The target was an ABM domain-containing protein: MLTVIATLSSENSDAERLLTELENLQQSSRQEVGCLRYELSVKNDAEQTTYLVSEQWASNEHFEAHKNAPHFKAFGDAVGAFITSTNIDVYKTIG

The starting minibinder was: MEELVREIKEELRRYKPKKGRAFVEFLLQLYEIYPDGEDSEEFLEYALSFVRKAVAARERRRR

Predicted starting complex, target first:
Amino acid sequence: MLTVIATLSSENSDAERLLTELENLQQSSRQEVGCLRYELSVKNDAEQTTYLVSEQWASNEHFEAHKNAPHFKAFGDAVGAFITSTNIDVYKTIG
Amino acid sequence: MEELVREIKEELRRYKPKKGRAFVEFLLQLYEIYPDGEDSEEFLEYALSFVRKAVAARERRRR
């Protein structure tokens, strides 16, 4: 099992659009085989809004399929140009 | 795969704005997590298409 922690930020003016598409991505991702958890969290500051995406996948192969899913590409196409900062870390789930 | 990664990085070097650049970097990080996956080439082709569209759109606005 994998735990995936990603952060994506935008300017505050783009934050509502980014959230809408993250919610769409979440809904579709939760329907994928092997998606065990897909949760969104938010942090706001004066100039940037940062979303935390907390994910759990049954295997590397399930996560690989996720990144090529049509709904992932649709997310990128809709908001990728607005994103100002990202990070992603992958962990082996141990408990 | 090395050639696709090189092409993406070359296009990214041409695309200076922080917006959009971060998402291409994110796509490269996703590739590096499982680079030997069966679908890794398709994923990199998507990333290259994304950055090429971003570069082309910016160049049109600068004219």

All structures and outcomes below were computed predictions, not assay measurements.

Round 1 paired the binder swaps p.Leu30Val and p.Tyr46Leu, and predicted affinity diminished versus the starting design, which remained the working design. Val30, in helix 2, no longer reached target Phe72, while Leu46, in helix 3, lacked the hydrogen bond to the backbone of target Lys73. Either shorter side chain may have been responsible.

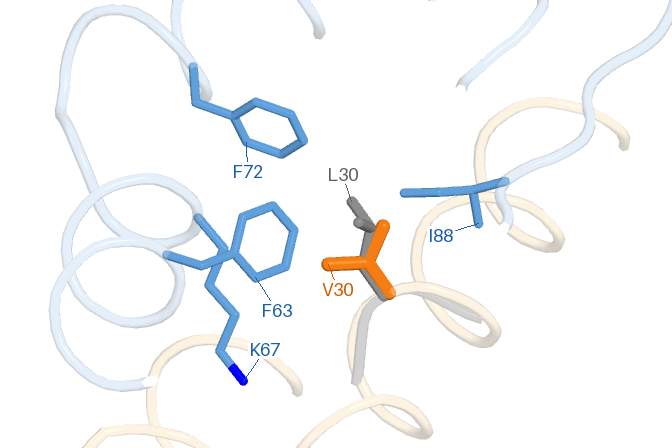
The p.Leu30Val swap, old side chain gray and new orange, with target Phe63, Lys67, Phe72 and Ile88 in blue. Only one of the repeated predictions is pictured each time, with dashes for its possible hydrogen bonds; the description keeps to bonds found in a majority of the models.

With p.Gly20Ser and p.Tyr34Leu in round 2, the binder's hold was predicted to loosen. Ser20 lost the backbone hydrogen bonds that the loop glycine had made with target Ala81 and Ile83. Leu34 still met target Asn60 and Glu64 and added Phe63, making the serine the likelier cause.

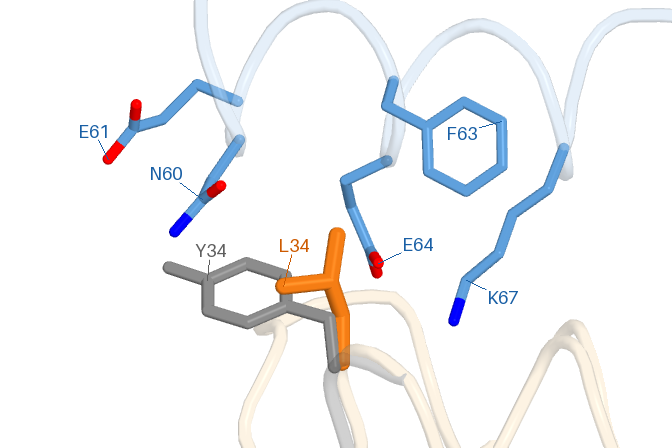
The p.Tyr34Leu swap beside target Asn60, Phe63 and Glu64.

In round 3, the binder bearing p.Ile33Leu and p.Phe50Tyr was expected to stick about as well as the working design, which stayed unchanged. Leu33 preserved the hydrophobic contact with target Ile88 and Val90. Tyr50 exchanged contact with target Gly80 for a hydrogen bond to the Ala81 backbone.

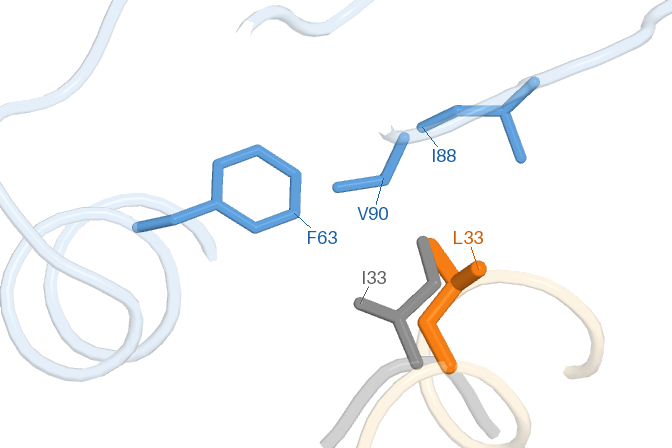
The p.Ile33Leu swap with target Phe63, Ile88 and Val90.

Round 4 introduced p.Phe23Asn and p.Ser40His, and predicted affinity fell sharply. Binder Phe23 had covered target Gly76, Gly80 and Ile83, where the glycines leave room for a ring, and binder Ser40 had hydrogen-bonded to target Glu64. The variant could not be placed reliably, so its contacts offered no explanation.

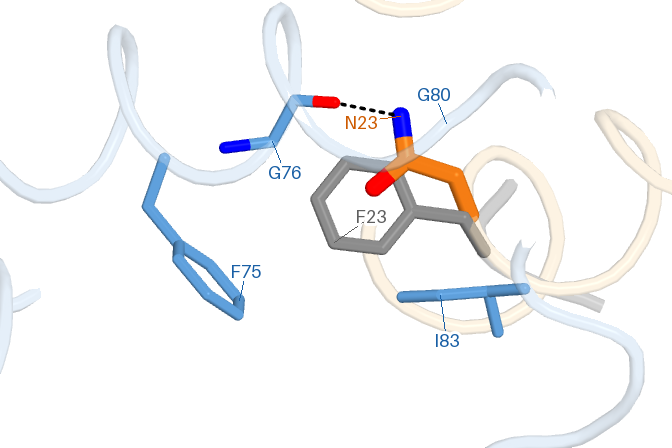
The p.Phe23Asn swap with target Phe75, Gly76, Gly80 and Ile83.

With p.Ala54Leu in round 5, the modelled hold tightened, and the swap was carried forward. Ala54, in helix 3, had made no stable target contact, whereas leucine reached target Ala81, probably extending the hydrophobic interface. Binder Phe23 also gained contact with target Phe75.

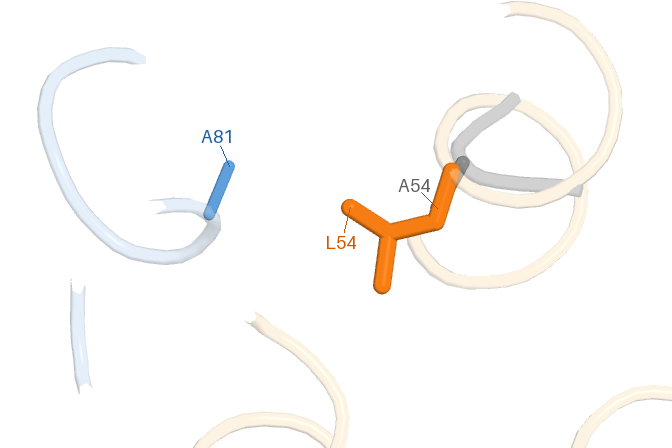
The p.Ala54Leu swap beside target Ala81.

The round 6 binder, bearing p.Lys19Tyr and p.Tyr46Asn, was predicted to stick far worse than the working design. Tyr19 hydrogen-bonded to target Glu11 but, being uncharged, could not replace the lysine's salt bridges to Glu11 and Asp14. Asn46 lost the bond to the backbone of target Lys73, and binder Glu42 lost its salt bridge to that residue. Both swaps plausibly contributed.

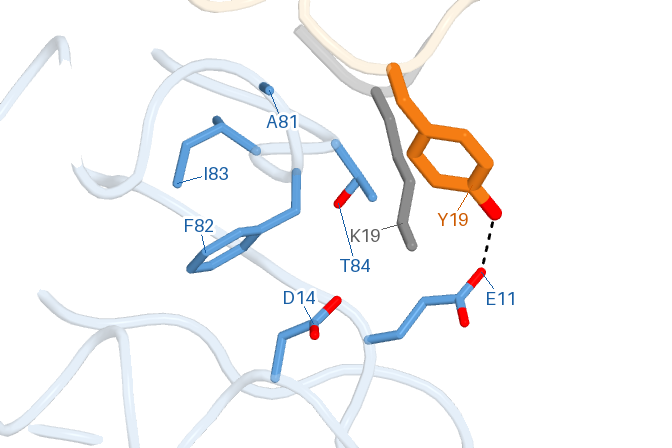
The p.Lys19Tyr swap with target Glu11, Asp14 and Thr84.

Round 7 combined p.Tyr34Ser and p.Tyr46Trp; predicted affinity was roughly retained, and neither was adopted. Ser34 gave up target Asn60 and Glu61 but hydrogen-bonded to Glu64. Trp46 lay against target Phe72, Lys73 and Gly76 and hydrogen-bonded to Asp77, suggesting that another large aromatic donor could stand in for tyrosine.

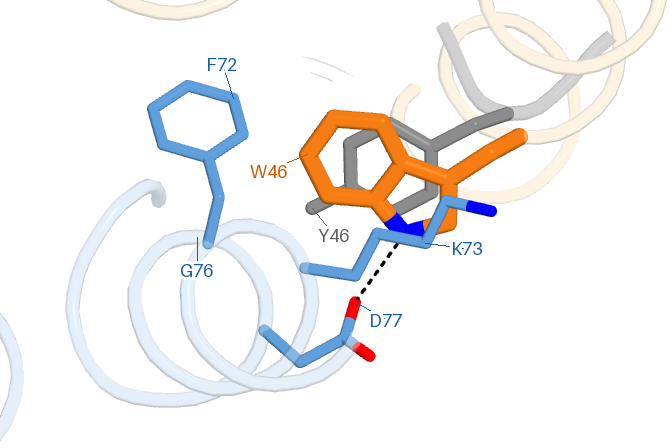
The p.Tyr46Trp swap with target Phe72, Lys73, Gly76 and Asp77.

With p.Asp39Arg and p.Phe43Asp in round 8, the hold was predicted to loosen greatly. Arg39 lost a backbone hydrogen bond to target Asn68 and found no lasting partner. Asp43 replaced a ring resting on target Lys67 and Asn68 with a negative charge near target Glu64, a probable source of repulsion.

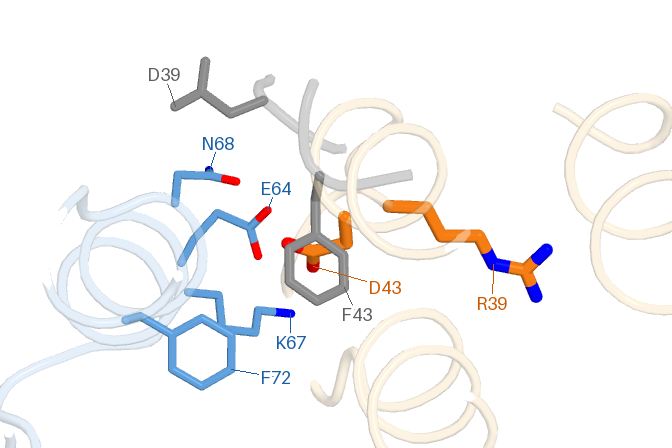
The p.Phe43Asp and p.Asp39Arg swaps with target Glu64, Lys67, Asn68 and Phe72.

In round 9, the binder bearing p.Phe26Ile and p.Phe43Ala was expected to stick far worse than the working design. Ile26 stayed on the target strand at Thr86 to Ile88 but no longer reached Ala6. Ala43 kept its backbone bond to target Asn68 while losing the packing against Lys67 and Asn68. Removing both rings probably left the interface poorly filled.

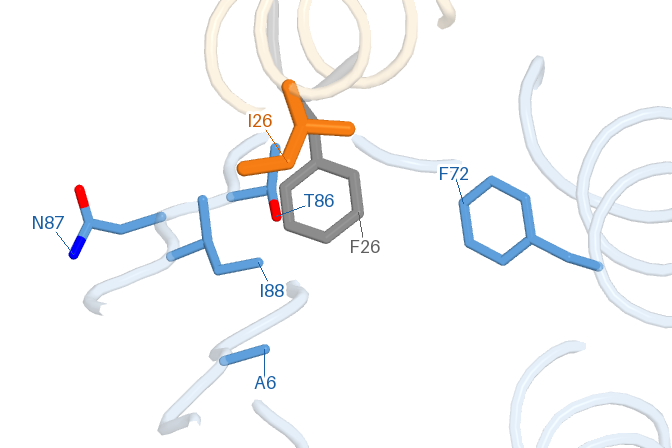
The p.Phe26Ile swap with target Ala6, Phe72, Thr86, Asn87 and Ile88.

Round 10 tested p.Ala22Ser with p.Asp39Val, and computed affinity diminished. Ser22 kept the alanine's contacts with target Ile83 to Thr86 and added a hydrogen bond to the Thr84 backbone. Val39 traded its backbone bond to target Asn68 for packing against Glu64 and Asn68. These contacts did not clearly explain the decline.

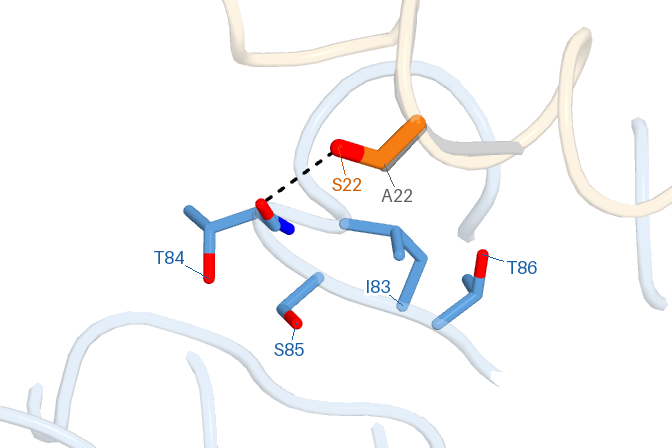
The p.Ala22Ser swap beside target Ile83, Thr84, Ser85 and Thr86.

With p.Gly37Pro and p.Phe43His in round 11, the predicted hold stayed about the same, and the working design was kept. Gly37 had only grazed target Glu64, so little was lost when proline made no stable contact. His43 retained contact with target Lys67 and the backbone bond to Asn68, suggesting that a ring supplied something aspartate and alanine had not.

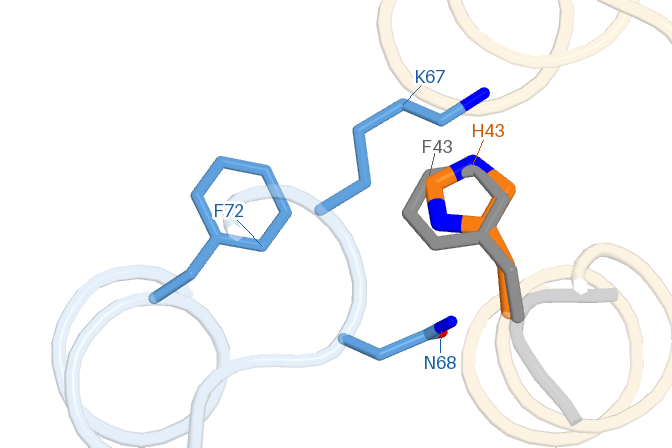
The p.Phe43His swap with target Lys67, Asn68 and Phe72.

The round 12 binder, bearing p.Asp39Leu and p.Lys53Arg, was predicted to stick better and became the working design. Leu39 gave up the backbone bond to target Asn68 but settled against Glu64 and Asn68, removing a negative charge near the glutamate. Arg53 formed a salt bridge with target Asp77, which the lysine had scarcely reached. Either swap could have supplied the gain.

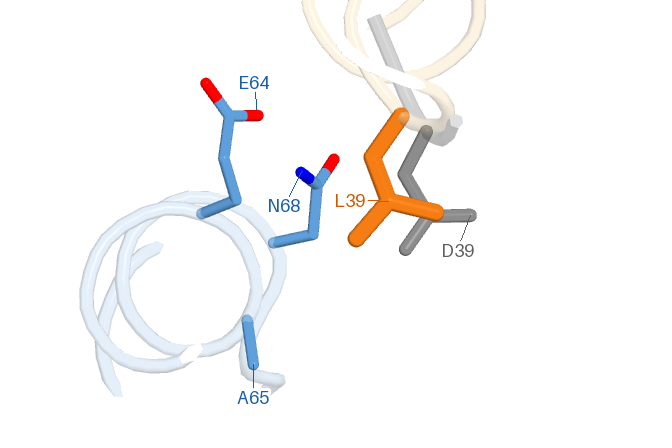
The p.Asp39Leu swap beside target Glu64, Ala65 and Asn68.

Round 13 paired p.Leu39Ile with p.Phe50Gln, and predicted affinity dropped steeply. Ile39 still met target Glu64 but exchanged packing against Asn68 for a backbone bond. Gln50 lost the ring's contact with target Gly80 and hydrogen-bonded to Asp77, while binder Tyr46 switched from that aspartate's side chain to its backbone. Reduced nonpolar contact may have outweighed the new bonds.

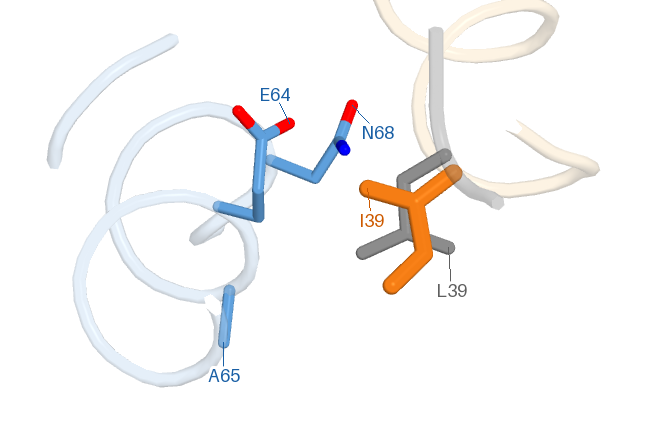
The p.Leu39Ile swap beside target Glu64, Ala65 and Asn68.

With p.Gln29Leu in round 14, the modelled hold was essentially unchanged, and the swap was not kept. Both side chains rested on target Ile88 from helix 2, so greater hydrophobicity here apparently added little.

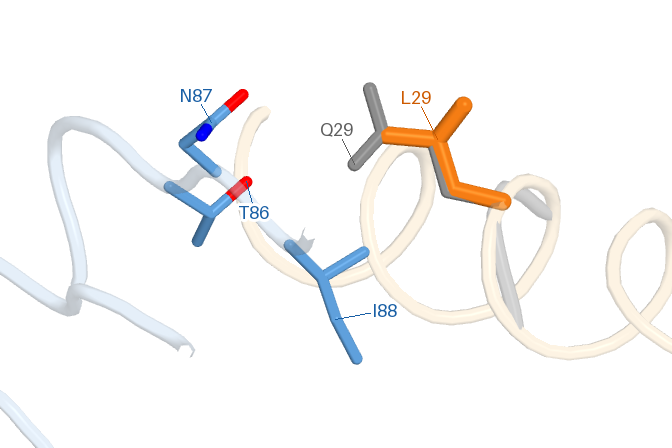
The p.Gln29Leu swap with target Thr86, Asn87 and Ile88.

In round 15, the binder bearing p.Ser40Ala and p.Arg58Glu was expected to stick better than the working design, and both swaps were adopted. Ser40 had by then only brushed target Glu64, whereas Ala40 bonded to it through the backbone, perhaps because helix 3 sat differently. Binder Phe23 gained target Leu8, and binder Ala22 lost target Ile83. Neither residue at position 58 made stable target contact, although an indirect effect of the charge reversal remained possible.

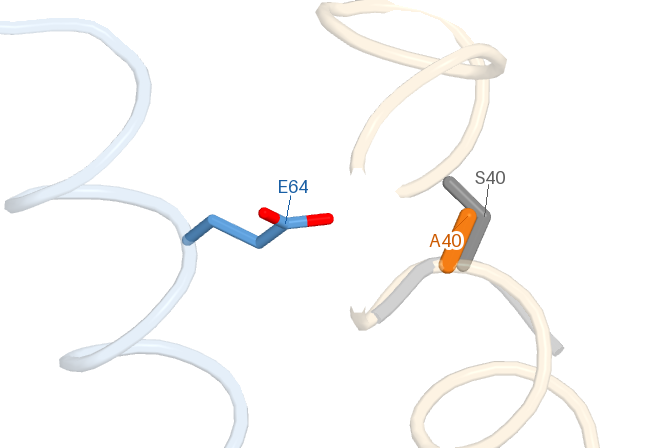
The p.Ser40Ala swap beside target Glu64.

Round 16 tested p.Phe26Ile alone, and predicted affinity diminished. Ile26 again touched target Asn87 while losing Ala6. Binder Ala22 lost its backbone bond to target Thr86, and binder Phe23 lost target Leu8 and Ile83. The longer reach of phenylalanine thus appeared to help seat helix 2 against the target's strands.

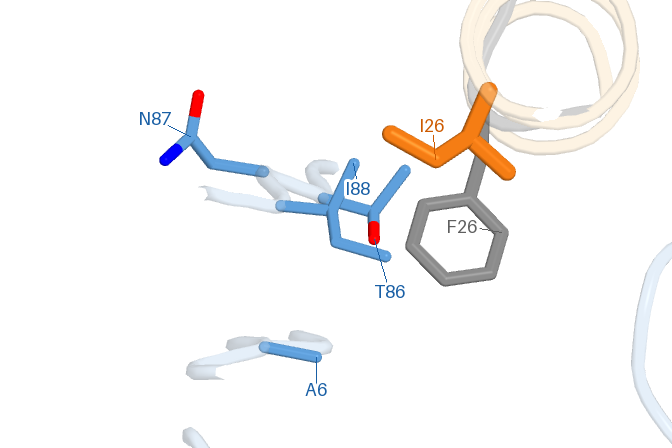
The p.Phe26Ile swap with target Ala6, Thr86, Asn87 and Ile88.

With p.Gly20Ser alone in round 17, the hold was predicted to loosen. Ser20 kept the backbone bond to target Ile83 but merely leaned on Ala81, and binder Lys19 lost its packing against target Glu11. As in round 2, the loop seemed to need glycine's small size or backbone freedom to pair fully with the target.

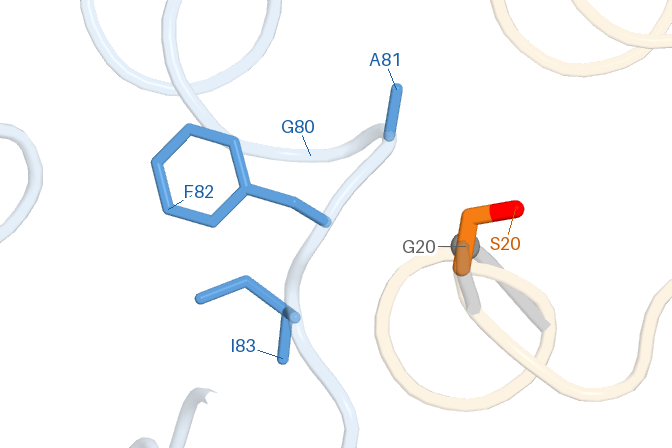
The p.Gly20Ser swap with target Gly80, Ala81, Phe82 and Ile83.

The best design overall came from round 15 and carried p.Asp39Leu, p.Ser40Ala, p.Lys53Arg, p.Ala54Leu and p.Arg58Glu. Its interface was modelled with confidence, and its predicted binding ranked far above that of the start.

Its sequence was: MEELVREIKEELRRYKPKKGRAFVEFLLQLYEIYPDGELAEEFLEYALSFVRRLVAAEERRRR

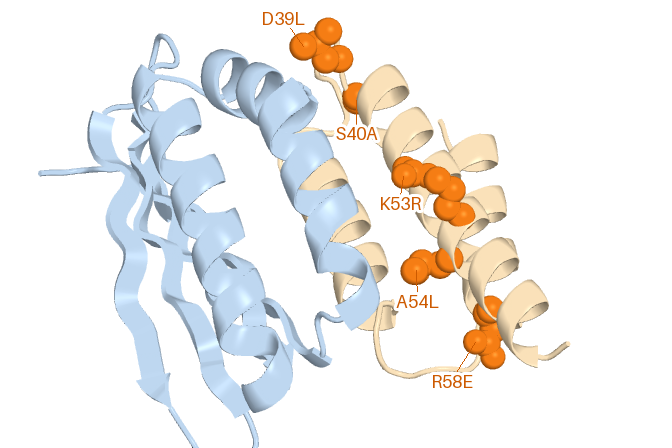
The whole final complex, target pale blue and binder pale orange, with side chains that differ from the start as orange spheres.

The predictions favored a hydrophobic face on binder helix 2: Phe23 over target Gly76, Gly80 and Ile83, Phe26 reaching target Ala6, Leu30 against target Phe63 and Phe72, and isoleucine or leucine at 33 against target Ile88 and Val90. In the preceding loop they favored a positive Lys19 facing target Glu11 and Asp14, and Gly20 for backbone pairing. Binder helix 3 fared best with rings at 43, 46 and 50, along the target surface from Lys67 to Gly80, and with leucine at 54 on target Ala81. Binder Leu39 and a small Ala40 near target Glu64, and binder Arg53 opposite target Asp77, were also favored, though only as members of paired swaps.

The predictions disfavored serine at binder position 20 and isoleucine at 26, each tested alone. With less certainty, because the swaps came in pairs, they argued against removing the charge at 19, shortening Leu30, placing an acid at 43 near target Glu64, or replacing the rings at 23, 43, 46 and 50 with nonaromatic side chains.